# Nanobody substitutions at the active-site surface of thioredoxin

A tryptophan sits immediately before the active-site cysteine pair of bacterial thioredoxin, the target of this series, and the starting nanobody was modelled against the surface around it. All structures and statements about binding here came from computation, and none from experiment.

Target sequence: MVQVVSQENFADSIASGLVLIDFFAEWCGPCKMLTPVLEALAAELPHVTILKVDIDSSPRPAEQYSVSSIPTLILFKDGKEVERSVGLKDKDSLIKLISKHQ

Starting nanobody: QVQLVESGGGLVQAGGSLRLSCAASGRTSSLVRMGWFRQAPGKERDIVAAIQWSDGSTYYADSVKGRFTISRDNAKNTVYLQMNSLKPEDTAVYYCNAPSDNPSGNAQTFSWGQGTQVTVSS

This is the structural model for those sequences.
Amino acid sequence: MVQVVSQENFADSIASGLVLIDFFAEWCGPCKMLTPVLEALAAELPHVTILKVDIDSSPRPAEQYSVSSIPTLILFKDGKEVERSVGLKDKDSLIKLISKHQ
Amino acid sequence: QVQLVESGGGLVQAGGSLRLSCAASGRTSSLVRMGWFRQAPGKERDIVAAIQWSDGSTYYADSVKGRFTISRDNAKNTVYLQMNSLKPEDTAVYYCNAPSDNPSGNAQTFSWGQGTQVTVSS
């Protein structure tokens, strides 16, 4: 199950390795549709850490990275943003985006 | 689209109080959450407070906890920001936002008001 990261732990969570962050909210329909895609992705790509940030309970990371719509996926490599994907996407599209940075 | 209008800004001395209002109109059926943000000149916009429409739960930035209170009036589709013990550092344009309609169906965006100026003199 993809874990939700708190505002306090966000910086440490992205600091090293390949980390995909899903910015979401509980009331967001397309965010809910993305959840099973992320679970499948986590199962297929064990070398990528996949985490979620709730913009309502943890709003500062979303403001820090200028997230203006949800869902937004940001791929971090060693703490640096290397890719961004806005809106609902399928698994194959996300695998392509991630594979650029492995 | 929901339309948002902020009001209640002005000039106030440090230690004073102001109450901001954000009135929503238009397509308000999608209101599930409203937030207050602020932007000082030359700085990035930052969150101040937010309120969930369904259960009334709130969020506050650390810099305003204990001084600011967000509240809502569902009958008027309005949220308020009561700002007490104001400091010069609170000087900014204050904006409200709410989720907009989801016309594309694959992403959720936000509607923003035009802002209201708050100036706190020392």
């Amino acid at each position: 199950m993809v874990q939700v990261v708190s505002q306090e732990n966000f910086a440490d969570s992205i600091a090293s390795g390949l980390v995909l962050i899903d910015f979401f909210a509980e009331w967001c329909g397309p965010c809910k549709m993305l959840t099973p895609v992320l679970e499948a992705l986590a199962a297929e790509l064990p070398h990528v850490t996949i985490l979620k940030v709730d913009i309502d309970s943890s709003p500062r990371p979303a403001e820090q990275y200028s997230v203006s719509s949800i869902p937004t996926l940001i791929l971090f490599k060693d703490g640096k943003e290397v890719e961004r994907s806005v809106g609902l996407k399928d698994k194959d599209s996300l695998i392509k985006l991630i594979s650029k940075h492995q | 689209q929901v339309q948002l209008v902020e009001s209640g800004g002005g000039l106030v001395q440090a230690g004073g109080s102001l109450r901001l209002s954000c009135a929503a109109s238009g397509r308000t059926s999608s209101l599930v959450r409203m937030g207050w943000f602020r932007q000082a000149p030359g700085k990035e916009r930052d969150i101040v407070a937010a309120i969930q429409w369904s259960d009334g739960s709130t969020y506050y930035a650390d810099s305003v906890k204990g001084r600011f209170t967000i509240s809502r009036d569902n009958a008027k589709n309005t949220v308020y920001l009561q700002m007490n013990s104001l400091k010069p550092e609170d000087t900014a344009v204050y904006y409200c936002n709410a989720p907009s309609d989801n016309p594309s169906g694959n992403a959720q965006t936000f509607s923003w008001g035009q802002g209201t100026q708050v100036t706190v003199s020392s």

Residues were numbered sequentially along each chain, without an antibody numbering scheme. In the starting model, binder Val32, Pro99, Gln108 and Phe110 surrounded target Trp27. The CDR3 backbone formed hydrogen bonds with target Ile70 and Leu88, while binder Arg33 and Asp46 made salt bridges with target Asp56 and Arg60, respectively. Each design was made from, and compared with, the best one so far, called the working design.

## G105S/N106T

The CDR3 pair G105S/N106T outperformed the starting nanobody in silico and became the working design. Thr106 kept the backbone hydrogen bond to target Leu88 and also packed against it, plausibly through its methyl group. Ser105 only grazed target Pro30 and Leu88. The framework gained hydrogen bonds to target Gln7 but lost the salt bridge to Arg60, so the improvement could not be assigned to one contact.

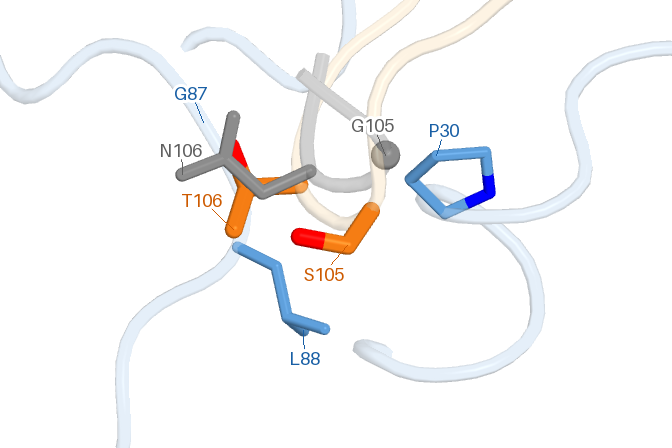
G105S/N106T beside target Pro30, Gly87 and Leu88, with old side chains in gray, new ones in orange and target residues in blue. Throughout, dashed lines are the polar contacts of just the one model drawn; only those that persist from model to model count as bonds in the text.

## P99W

P99W, in CDR3, ranked worse and was set aside. Proline had touched only target Trp27, whereas the large indole also reached Ile55, Ser69 and Ile70. However, framework Phe37 lost its contact with target Asp56, and Arg45 lost those with Gln7 and Pro59. These losses may have outweighed the local gain.

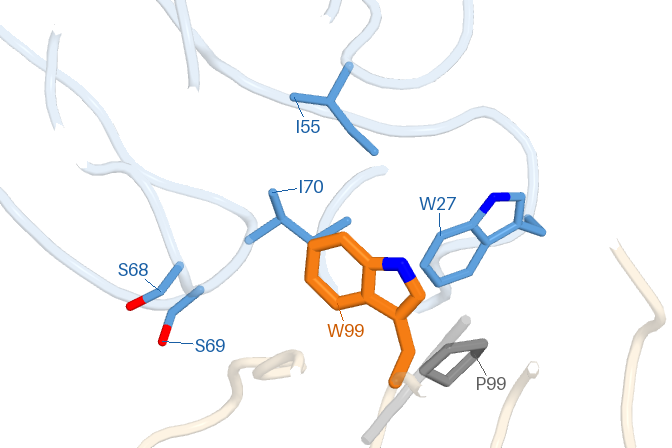
P99W with target Trp27, Ile55, Ser68, Ser69 and Ile70.

## R33S/T106N

R33S/T106N ranked far worse and was dropped. No reliable pose was obtained, so the new contacts could not be read. CDR1 Arg33 had lain against target Trp27 and paired with Asp56, a combination that short, neutral serine could not reproduce. Because Asn106 had been compatible with the starting pose, the missing arginine was the likelier cause, although it was not tested alone.

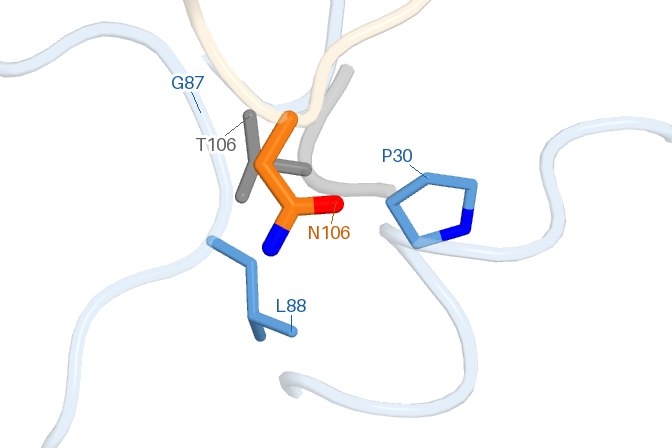
The T106N substitution with target Pro30, Gly87 and Leu88.

## P103S/F110M

The CDR3 combination P103S/F110M underperformed in silico and was not kept. Phe110 had spread across target Trp27, Ile55 and the Val67–Ile70 loop. Methionine retained the backbone hydrogen bond to Ser68 but packed only against Trp27 and Ile55. Ser103 lost proline's faint contact with target Pro30 and may have loosened CDR3, so either substitution could have contributed.

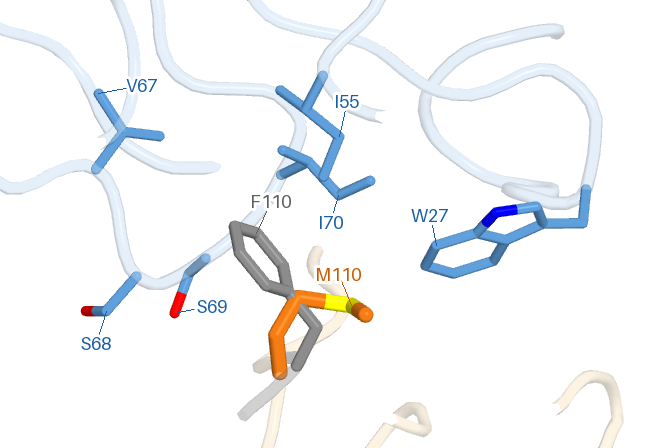
F110M with target Trp27, Ile55 and Val67 to Ile70.

## Q52L/P99W/Q108L

Together, Q52L/P99W/Q108L ranked better, and all three entered the working design. In CDR2, Leu52 met target Trp27, where glutamine had made no stable contact. Trp99 covered target Trp27, Ile55 and Ser68 to Ile70. Leu108 kept the Trp27 contact and the backbone hydrogen bond to Ile70, and added Cys28.

The pose shifted, and framework Phe37 and Glu44 gave up contacts. Since P99W alone had underperformed, the indole probably needed its new neighbours or the shifted pose to complete a hydrophobic cluster around target Trp27.

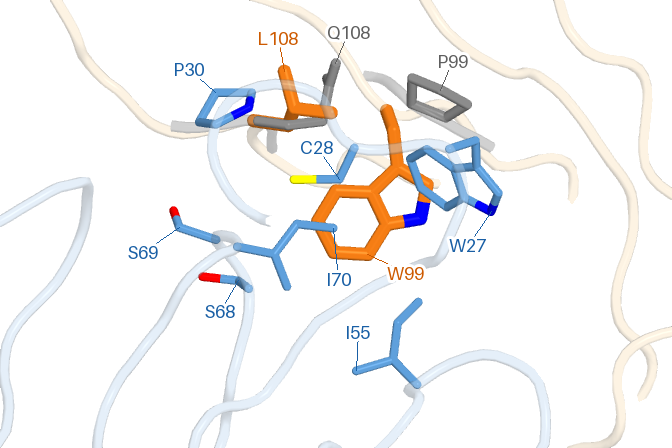
P99W and Q108L with target Trp27, Cys28, Pro30, Ile55 and Ser68 to Ile70.

## L52G

L52G was predicted to be harmful, and leucine stayed. Removing the side chain abolished this position's packing against target Trp27. The result suggested that Leu52 contributed in its own right, probably by covering part of the indole.

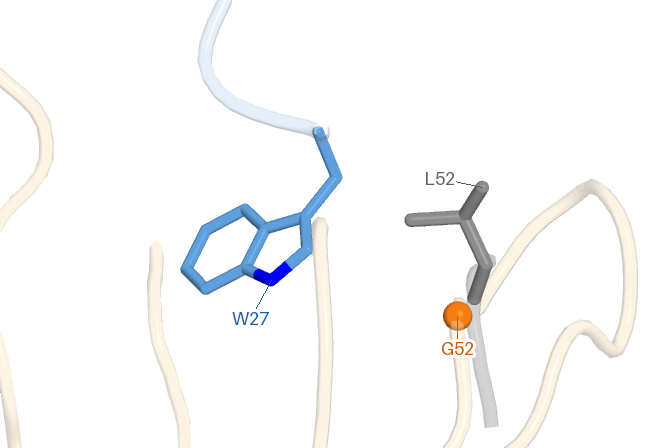
L52G beside target Trp27.

## S105G

The reversion S105G was predicted to be helpful and was adopted. Ser105 had no persistent target contact by this stage, and glycine merely brushed Pro30, while binder Val32 lost its packing against target Trp27. The contacts did not explain the gain. Of the first pair of substitutions, only N106T remained.

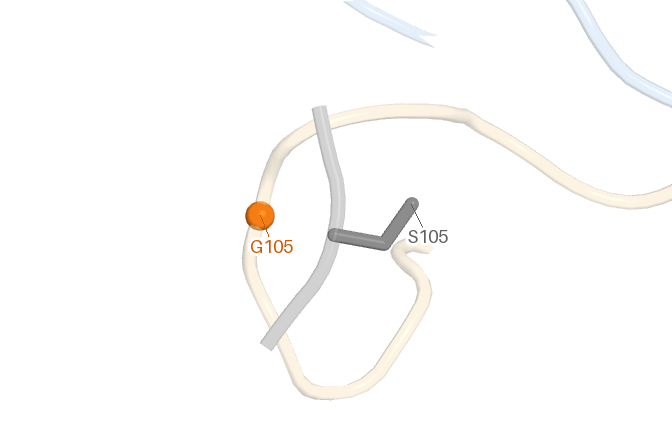
S105G, with the old binder laid onto the new pose and no target residue near enough to be drawn.

## W99D

With W99D, the design ranked far worse, so tryptophan was retained. Aspartate touched only target Trp27, giving up Ile55 and Ser68 to Ile70. Binder Phe110 picked up contacts with target Ile55, Val67 and Ser69, which did not compensate. A small, charged side chain was probably ill suited to this largely nonpolar patch, particularly with target Asp56 nearby.

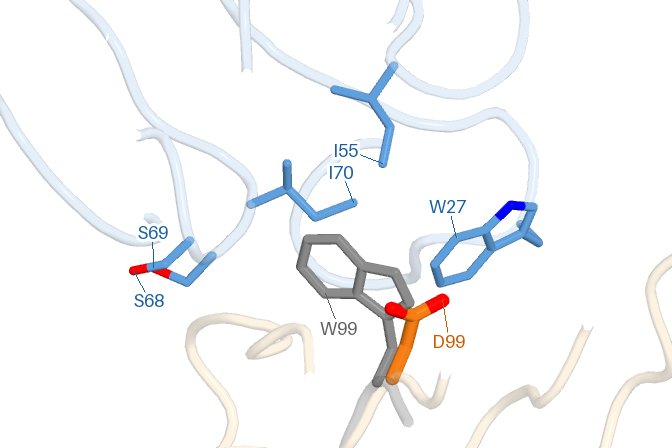
W99D with target Trp27, Ile55 and Ser68 to Ile70.

## V32F/L108Y/F110N

V32F/L108Y/F110N underperformed by a wide margin in silico and was discarded. In CDR1, Phe32 packed against target Trp27, which valine had only skimmed. Tyr108 kept leucine's contacts with target Trp27, Cys28 and Pro30 and the backbone bond to Ile70, but no longer packed against Ile70. Asn110 preserved the contacts with Ser68. Crowding by two new rings, or the polar residue at 110, might have been responsible, but the effects were not separable.

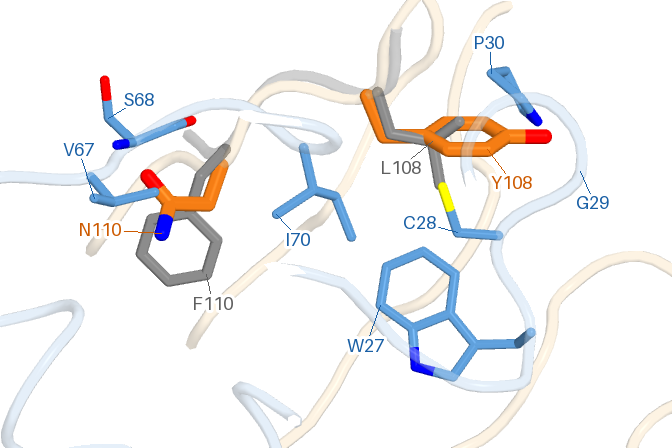
L108Y and F110N with target Trp27 to Pro30, Val67, Ser68 and Ile70.

## F110W

F110W was predicted to be harmless but no more than that, and the working design was unchanged. Like phenylalanine, tryptophan packed against target Ser68 and bonded to it through the backbone. Binder Thr109 gained a hydrogen bond to target Ser69, but the larger ring itself found no additional partner.

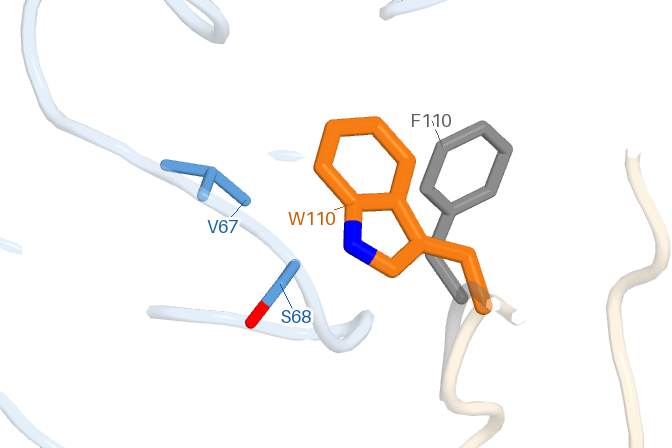
F110W beside target Val67 and Ser68.

## L52V/W99M/F110L

The triple substitution L52V/W99M/F110L ranked far worse and was rejected. Val52 still reached target Trp27, and Leu110 kept the contacts with Ser68. The clearest loss was at 99, where methionine held target Trp27 and Ile70 but not Ile55, Ser68 or Ser69. This suggested that a hydrophobic chain could not replace the breadth of the indole, although W99M was not isolated.

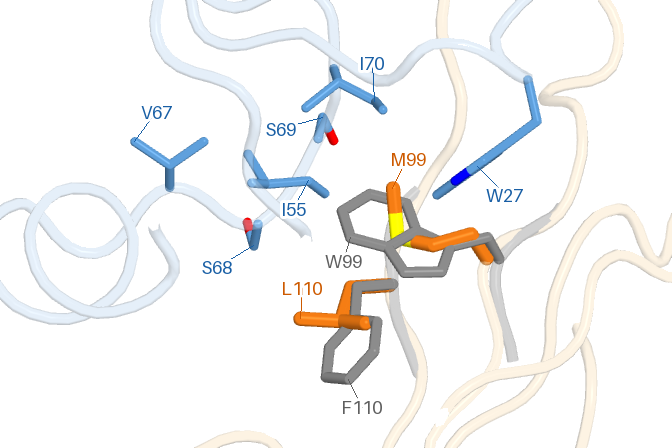
W99M and F110L with target Trp27, Ile55 and Val67 to Ile70.

## R33K/W99R/L108Q

R33K/W99R/L108Q underperformed the working design in silico and was not carried forward. Lys33 maintained the salt bridge to target Asp56 but lost arginine's packing against Trp27. Arg99 also paired with Asp56 and bonded to the Glu26 backbone, keeping only Ile70 from tryptophan's packing partners. Gln108 exchanged packing against target Trp27, Pro30 and Ile70 for a hydrogen bond to the Trp27 backbone. The added polar bonds apparently did not repay the lost nonpolar coverage.

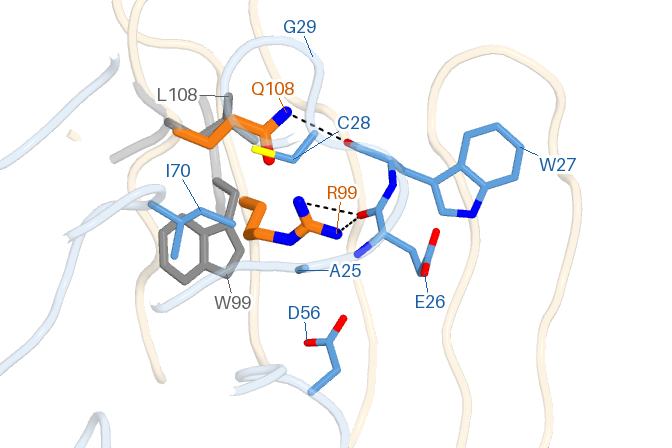
W99R and L108Q with target Ala25 to Gly29, Asp56 and Ile70.

## L108M

On its own, L108M was predicted to be harmful, and leucine remained. Methionine preserved the contacts with target Trp27 and Cys28 and the backbone bond to Ile70, but stopped packing against Pro30 and Ile70. Branched leucine probably fitted this space more closely than the flexible, linear chain did.

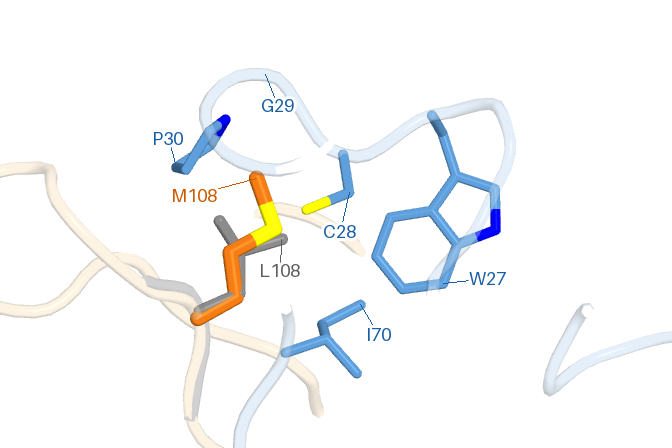
L108M with target Trp27 to Pro30 and Ile70.

## G105L

G105L ranked about the same, so glycine was kept. Leucine came only lightly into contact with target Ser69, Val86, Gly87 and Leu88, in place of glycine's glancing contact with Pro30. The position appeared to have room for a larger side chain but little surface for it to bury.

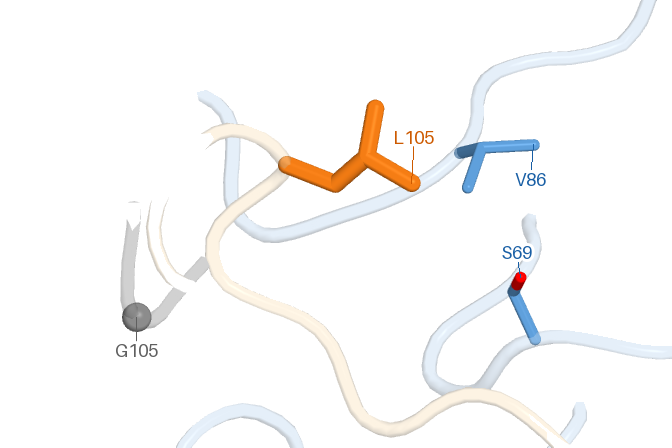
G105L near target Ser69 and Val86, with the old binder laid onto the new pose.

## F110L

Introduced alone, F110L outperformed the working design in silico and replaced it. Leucine made the same backbone bond and packing contact with target Ser68 as phenylalanine, so the contacts did not account for the gain. With Trp99 occupying the patch that Phe110 had once covered, a smaller side chain may have fitted more easily. The result also pointed to L52V or W99M as the source of the earlier triple substitution's poor ranking.

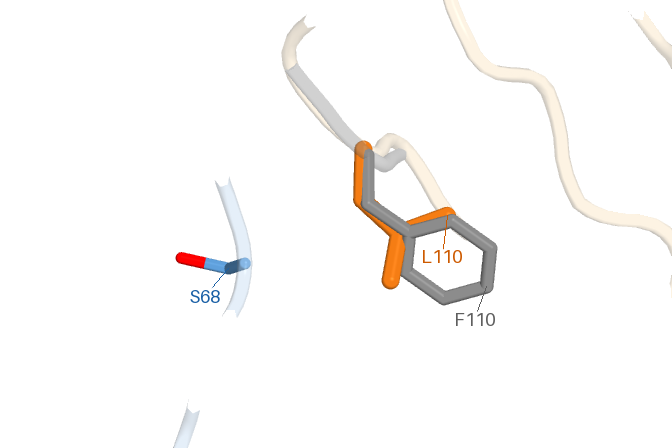
F110L beside target Ser68.

## L108Y

L108Y ranked worse and was not adopted. Tyrosine added a contact with target Pro30 and a hydrogen bond to the Gly29 backbone, and kept the backbone bond to Ile70. Like methionine, however, it lost the packing against Ile70, which may have mattered more than the additions.

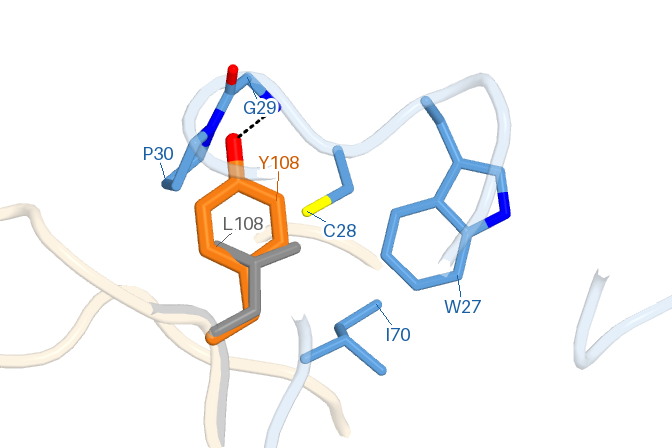
L108Y with target Trp27 to Pro30 and Ile70.

## The resulting design and the target's preferences

The best design carried Q52L/P99W/N106T/Q108L/F110L. It ranked far better than the starting nanobody, and its interface was predicted with confidence.

Final nanobody: QVQLVESGGGLVQAGGSLRLSCAASGRTSSLVRMGWFRQAPGKERDIVAAILWSDGSTYYADSVKGRFTISRDNAKNTVYLQMNSLKPEDTAVYYCNAWSDNPSGTALTLSWGQGTQVTVSS

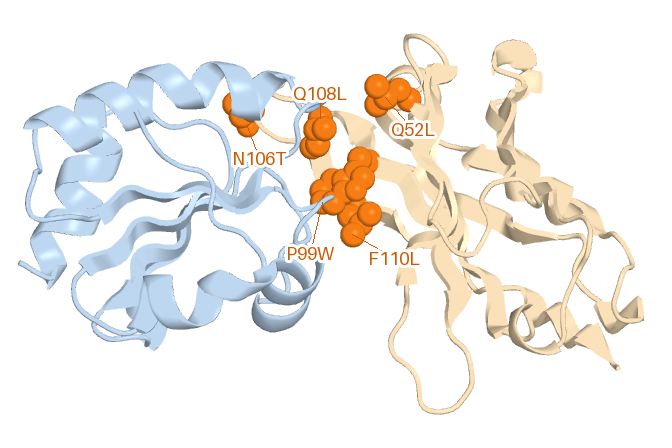
The final complex, with the target in pale blue, the binder in pale orange and side chains that differ from the start as orange spheres.

The predictions favoured a hydrophobic enclosure of target Trp27. Binder Leu52 covered it from CDR2, Trp99 linked it to target Ile55 and the Ser68–Ile70 loop, and Leu108 linked it to Cys28 and Ile70. Tryptophan at 99 was favoured only once both leucines were present. Binder positions 106, 108 and 110 anchored CDR3 through backbone hydrogen bonds to target Leu88, Ile70 and Ser68. Threonine was retained at 106, and leucine ranked above aromatic side chains at both 108 and 110. Position 105 made little contact, and glycine sufficed.

Charge was accommodated at the margins. Binder Arg33 paired with target Asp56 while lying against Trp27, and framework Glu44 and Asp46 paired with target Arg60, although Glu44 also lay near the like charge of target Glu63. The predictions argued against removing the side chain at 52, placing a smaller or charged residue at 99 within the assembled cluster, or trading the Ile70 packing at 108 for extra hydrogen bonds. With less certainty, they also argued against replacing Arg33.